# Editing a minibinder against ribosomal protein bS6

The target is small ribosomal subunit protein bS6 from Desulfobulbaceae bacterium A2.

Target sequence: MRRYETTFILRPGLGEAQFTEVIDRTVANITDGGGSIISLQRWGMRRLAYDIGKERQGYYVHIDHAAAPAVVAEMERIFKIDDRVLRFLSIKVAERITTAQAEQEVIRVAESRLQAERRAAEEAANPRDRDDD

Starting binder: SKEEEAEEFIDESVEAIREAIEQGASKKEIKKLILKYFKELKKILDDDEKYKIFKKIFIIAIKDMLEDMSLERSFFSDQ

Predicted complex (target, then binder):
Amino acid sequence: MRRYETTFILRPGLGEAQFTEVIDRTVANITDGGGSIISLQRWGMRRLAYDIGKERQGYYVHIDHAAAPAVVAEMERIFKIDDRVLRFLSIKVAERITTAQAEQEVIRVAESRLQAERRAAEEAANPRDRDDD
Amino acid sequence: SKEEEAEEFIDESVEAIREAIEQGASKKEIKKLILKYFKELKKILDDDEKYKIFKKIFIIAIKDMLEDMSLERSFFSDQ
Repeated sequence: MRRYETTFILRPGLGEAQFTEVIDRTVANITDGGGSIISLQRWGMRRLAYDIGKERQGYYVHIDHAAAPAVVAEMERIFKIDDRVLRFLSIKVAERITTAQAEQEVIRVAESRLQAERRAAEEAANPRDRDDD
Repeated sequence: SKEEEAEEFIDESVEAIREAIEQGASKKEIKKLILKYFKELKKILDDDEKYKIFKKIFIIAIKDMLEDMSLERSFFSDQ
């Protein structure tokens, strides 16, 4: 398997049920193809850096995963035909990743996120600088 | 916020890249400019995870701008 980072952007007006449906289908496509989810983040509604038609916002989702190239190609084919998906981008970050390495990365990424959350909570509880920073 | 600064920086950088292309900058000059902007984005977002996220947002925005200009193939074929 290869390690990929896939980002996709959904139409803003879909609502939570539709966001979940697209996300769950994408995860299922990866896992049913023998891949692994290393992390999944809903970045939420964000302003588009470049206008996509009349859309000024989109719902951003980020998946760090291990998959065969054919699984990613099928995932992207489905994105292209789904009107709910505005944009997507997959970046290959490693040529080879084993199942054992992917499992280790799940743990490492989860620990890194917990540390980031602890630092953010400590800064909120013990602020040094102004809010305009 | 730092995220808002990054979004504004990306908007301005995409427009600057468009202007450079319109003024006749070479593919090599444009690639150097993009790499320069990646470095500046990293300075704004002093967090590696947020930088990775916003870098992908920036790449998506550049790709959309180039597609709008009918230039997508000529810049990505050499990567």

Every structure and binding effect described here is a prediction, not a measurement.

## Step 1: I57Y

I57, on the binder's third helix, rests against target Y60. Tyrosine here is predicted to diminish binding, and the starting design remains the template. The variant has no reliable placement on the target, perhaps because the ring fits poorly where isoleucine sat.

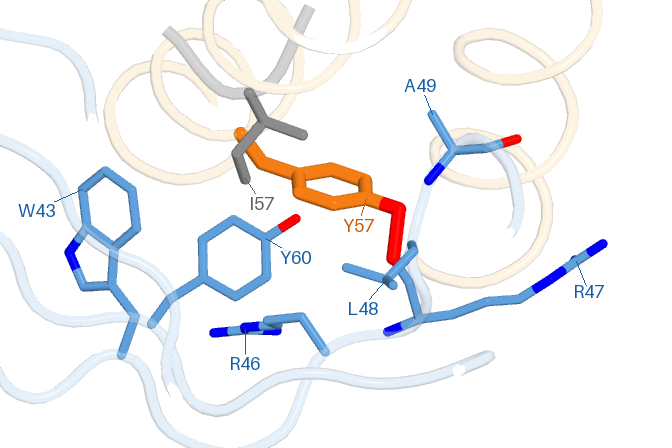
I57Y near target W43, A49 and Y60, with the old side chain gray, the new one orange and target residues blue. Throughout, dashed lines are the polar contacts of just the one model drawn; the description keeps to bonds found in a majority of the models.

## Step 2: E7L

In the binder's first helix, E7 forms a salt bridge with target R46. Leucine comes out behind in the prediction and is dropped. The docking becomes uncertain, plausibly because leucine offers the nearby arginines no opposite charge.

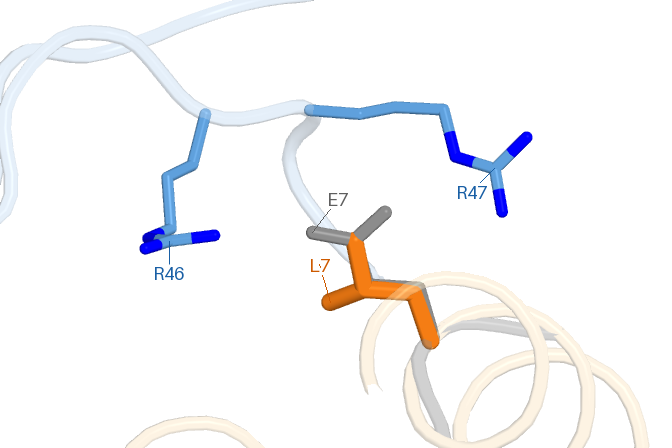
E7L laid onto the earlier pose, beside target R46 and R47.

## Step 3: E7W, I57L and I60L

Binder E7 pairs with target R46, I57 meets Y60, and I60 nestles among T7, I9, R87 and L89. Computed binding goes down, so the template stands. With no dependable structure and three edits at once, no single cause can be identified.

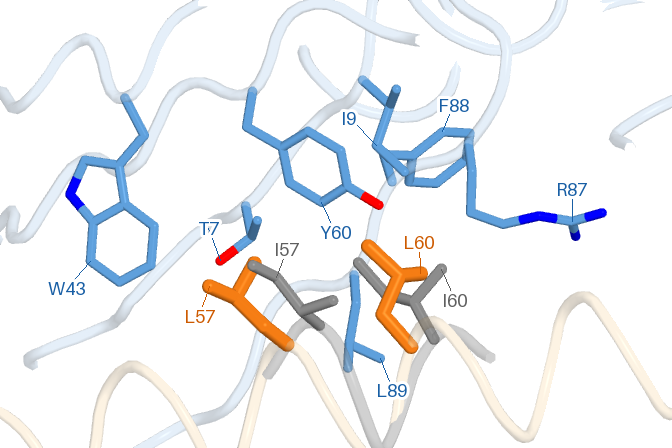
I60L and I57L with target T7, I9, Y60, R87 and L89.

## Step 4: I57T and I59V

Binder I57 and I59 lean on target Y60 and L89, respectively. Shrinking both leaves computed binding about level, and neither edit is kept. T57 only grazes target A49 and Y60, while V59 still reaches L89. Both retain isoleucine's branching near the backbone, which may explain the tolerance.

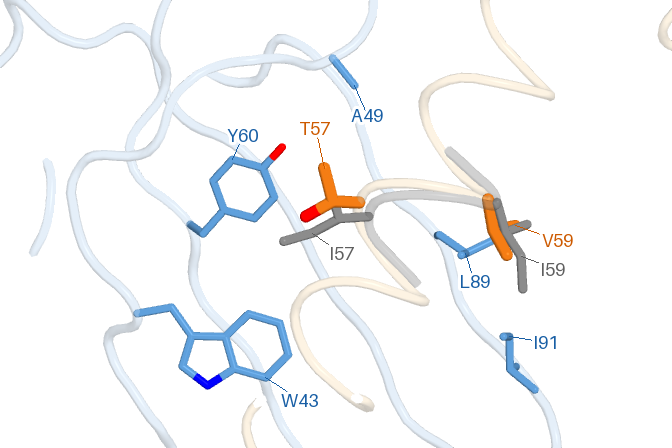
I57T and I59V with target A49, Y60 and L89.

## Step 5: I60W

Binder I60 covers a patch of the target's sheet made of T7, I9, R87 and L89. Tryptophan is computed to be unfavorable and is discarded. No trustworthy arrangement emerges, suggesting that this patch is shaped for isoleucine rather than a broad double ring.

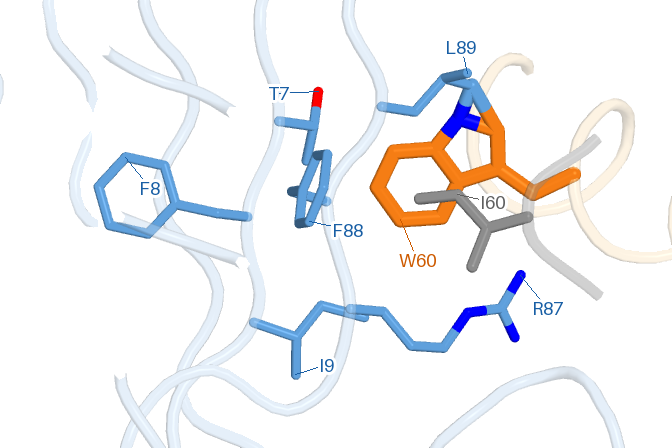
I60W with target T7, I9, R87 and L89.

## Step 6: D11Q

D11, in the binder's first helix, makes a salt bridge with target R47. Glutamine is predicted to boost binding and joins the template. Q11 only brushes target R47, L48 and A49. A longer, neutral amide may suit this strand-to-loop junction, though such light contacts explain little.

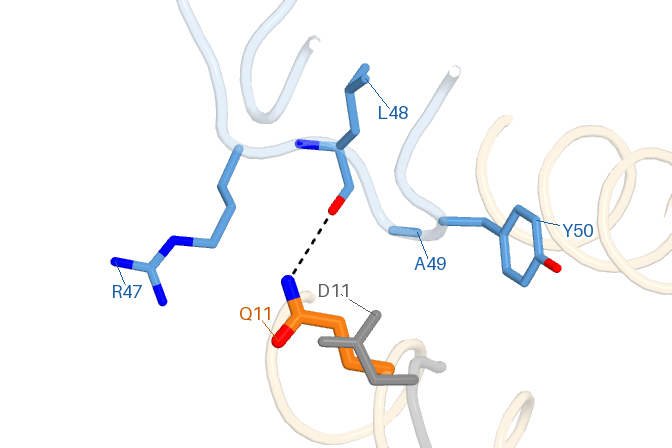
D11Q beside target R47, L48 and A49.

## Step 7: I53M and M69N

Binder I53 touches target W43 and H62, while M69, further along the third helix, makes no lasting contact. The pair is a predicted gain, and both edits carry forward.

M53 lies against target W43 and R46, and N69 stays unengaged. Binder E3 also gains a salt bridge to R46. Flexible, nonpolar methionine may mold well to the tryptophan ring and the arginine's stem, but this step cannot separate the two edits.

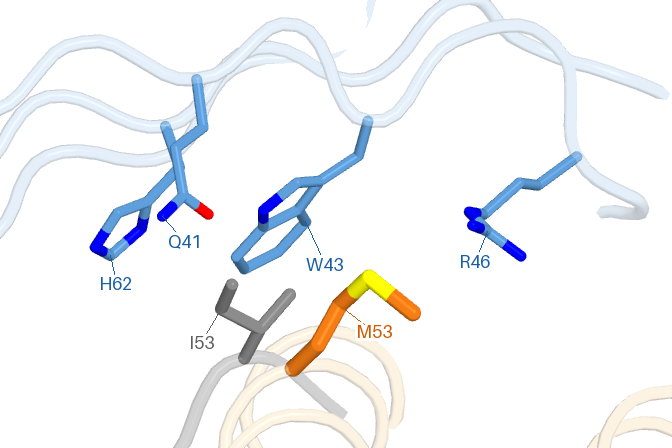
I53M among target W43, R46 and H62.

## Step 8: D47Y, D64K and F76I

Binder D64 hydrogen-bonds to target Y50 and forms a salt bridge with R87, while binder D47 and F76 have no regular partners. Together the edits come out behind in the prediction and are set aside. K64 still touches both target residues but puts a positive charge beside R87. Repulsion is a plausible cause, although the other two edits, still out of contact, may contribute.

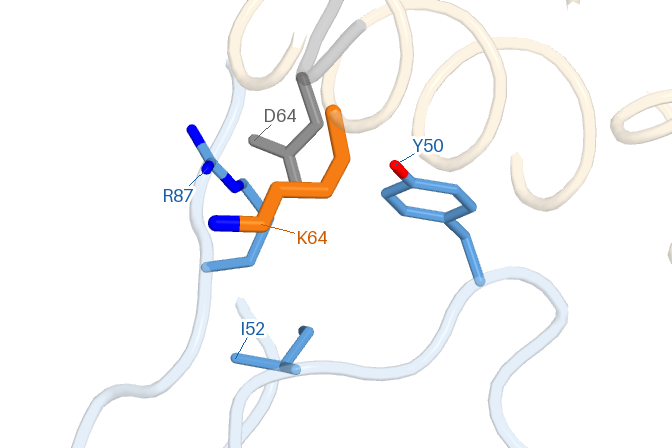
D64K with target Y50, I52 and R87.

## Step 9: I57M, I59K and A61M

These third-helix residues contact target Y60, L89 and Y50, respectively. The result is a large predicted loss, and the template is unchanged. The binder finds no convincing position. Bulk at 61, a charge against L89 and an unbranched chain at 57 are all possible culprits.

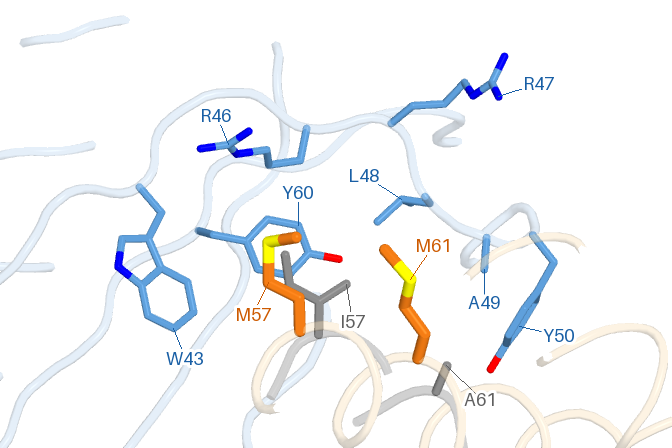
I57M and A61M near target A49, Y50 and Y60.

## Step 10: F76K

F76, in the binder's fourth helix, has no consistent target contact. Lysine makes little difference to computed binding and is not adopted. It merely skims target L89, so little seems to be gained or lost.

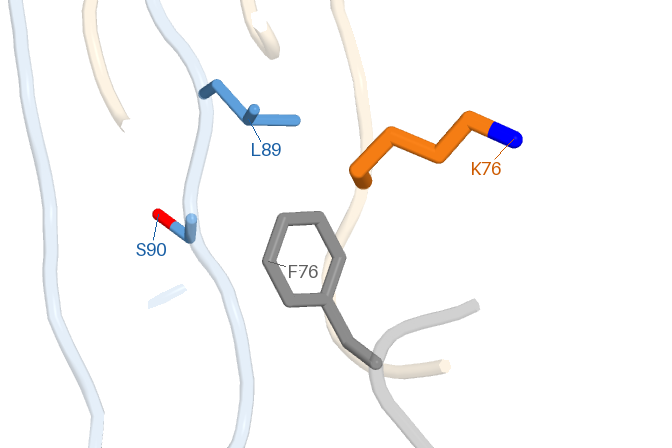
F76K near target L89 and S90, with the old binder laid onto the new pose.

## Step 11: D64N

Binder D64 holds its hydrogen bond to target Y50 and its salt bridge to R87. Asparagine is computed to be roughly neutral, so aspartate stays. N64 touches target I52 and hydrogen-bonds to R87, while binder E67 takes up a salt bridge with that arginine. The neighbor apparently compensates for the missing charge.

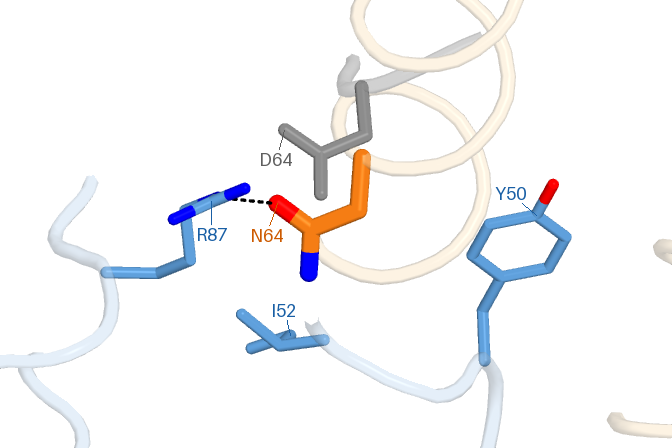
D64N with target Y50, I52 and R87.

## Step 12: E8D

E8 sits in the binder's first helix without a stable target partner. With aspartate, computed binding goes up, and the edit enters the template. D8 forms a salt bridge with target R47, which also gains a hydrogen bond from binder Q11 and contact with E7. The shorter side chain probably holds its charge where the arginine can use it.

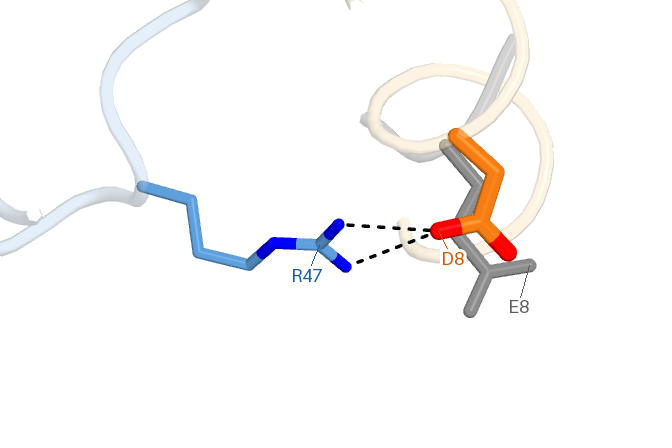
E8D beside target R47.

## Step 13: E7D and M53W

Binder E7 now pairs with target R47, and M53 lies on W43 and R46. The combination is predicted to diminish binding sharply and is rejected.

The binder shifts on the target. D7 pairs with R46 instead, W53 contacts target T7, W43 and H62, and the links from binder E3 to R46 and Q11 to R47 disappear. The large ring may force the move, but the shortened acid could share the blame.

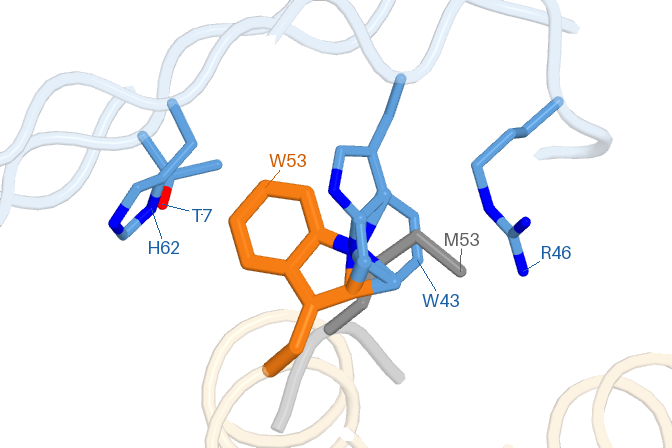
M53W with target T7, W43, R46 and H62.

## Step 14: M53Q

Binder M53 spans target W43 and R46. Glutamine is a predicted loss, so methionine remains. Q53 keeps only the W43 contact, and binder Q11 loses its hydrogen bond to target R47. Since the two side chains are similar in length, the site probably prefers methionine's nonpolar tip to an amide.

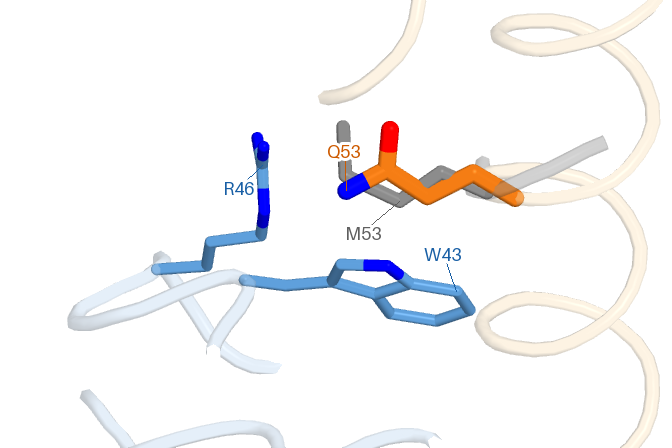
M53Q against target W43 and R46.

## Step 15: S1N

S1, at the binder's N-terminus, has no persistent target contact. Computed binding hardly moves with asparagine, and the template keeps serine. N1 finds no steady partner either, as might be expected of a free chain end.

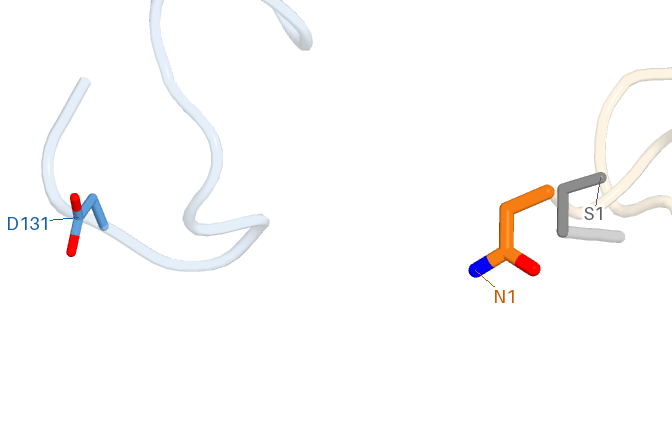
S1N with target D131.

## Step 16: Y37K, I59L and A61G

Binder Y37, in the second helix, is not engaged with the target, while I59 touches target L89 and A61 touches Y50. This set comes out ahead in the prediction, and all three edits join the template.

K37 remains out of contact, L59 lightly meets target L89 and I91, and G61 grazes A49 and Y50. Elsewhere, binder K63 gains a hydrogen bond to the target's F88 backbone and F76 settles onto L89 and I91, while D64 loses its Y50 contacts and its packing against R87. The binder may seat better along the target's sheet, but no one edit can be credited.

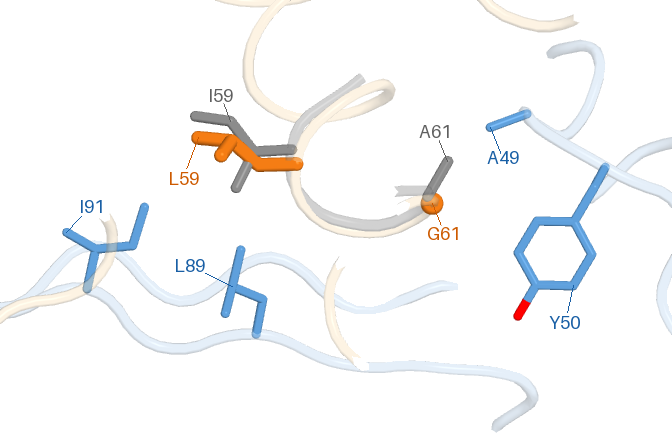
A61G and I59L with target A49, Y50, L89 and I91.

## Step 17: R18E

Binder R18 hydrogen-bonded to target Y50 in the starting design but has no steady contact in the template. Reversing its charge is computed to be unfavorable, and arginine stays. E18 has no partner either, and the backbone hydrogen bond between binder F76 and target K92 is lost. Local contacts do not explain this result.

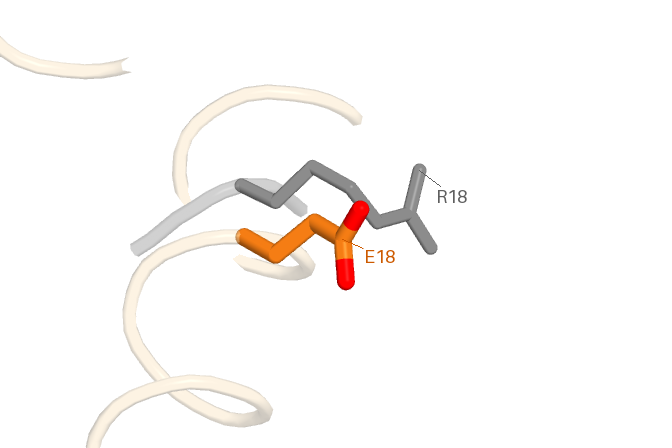
R18E, with no target residue close enough to be drawn.

## Step 18: R18E and Q79N

Binder R18 is unengaged, while the C-terminal Q79 hydrogen-bonds through its backbone to target R2 and also bonds to the S90 backbone. Computed binding goes down, and neither edit is kept. N79 loses both links, and the bonds from binder K63 to target F88 and F76 to K92 vanish too. Asparagine may be too short, but R18E is already a predicted loss alone, so the share due to Q79N is unclear.

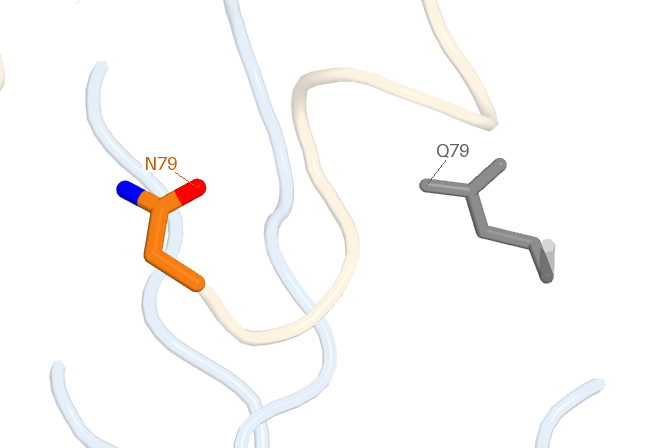
Q79N, with the old binder laid onto the new pose and no target residue close enough to be drawn.

## The resulting design

The best design is the template from step 16, carrying E8D, D11Q, Y37K, I53M, I59L, A61G and M69N. It comes out far ahead of the start in the prediction, with a confidently modelled interface.

Final binder: SKEEEAEDFIQESVEAIREAIEQGASKKEIKKLILKKFKELKKILDDDEKYKMFKKIFLIGIKDMLEDNSLERSFFSDQ

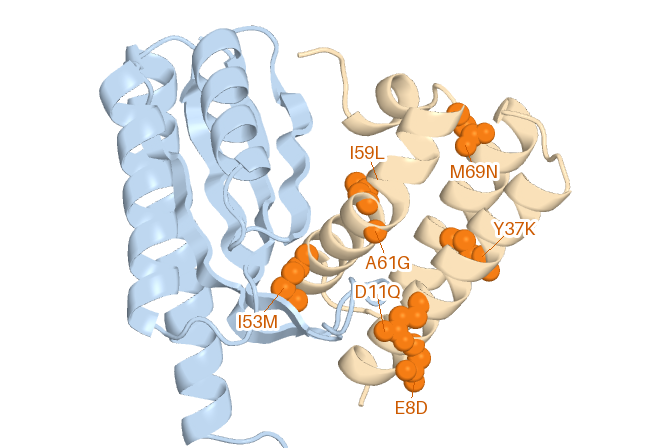
The final complex, with the target pale blue, the binder pale orange and side chains that differ from the start as orange spheres.

## What this target wants

On the binder's first helix, the predictions favor acids facing the target's arginines: E3 for R46, and E7 and D8 for R47. Neutral Q11 adds hydrogen bonds to R47 and the L48 backbone, while I10 rests on A49.

On the third helix, they favor moderately sized nonpolar side chains: M53 on target W43 and R46, I57 on Y60, and I60 on T7, I9, R87 and L89. Binder K56 pairs with target E5, and K63 bonds to the F88 backbone. At the C-terminus, binder F76 covers target L89 and I91, and residues 76 to 79 add hydrogen bonds to K92, S90 and R2.

The predictions disfavor tyrosine at binder position 57, tryptophan at 60, leucine at 7, glutamine at 53 and glutamate at 18. Tryptophan at 53, lysine at 59 or 64 and methionine at 61 also look risky, though each was tried only alongside other edits.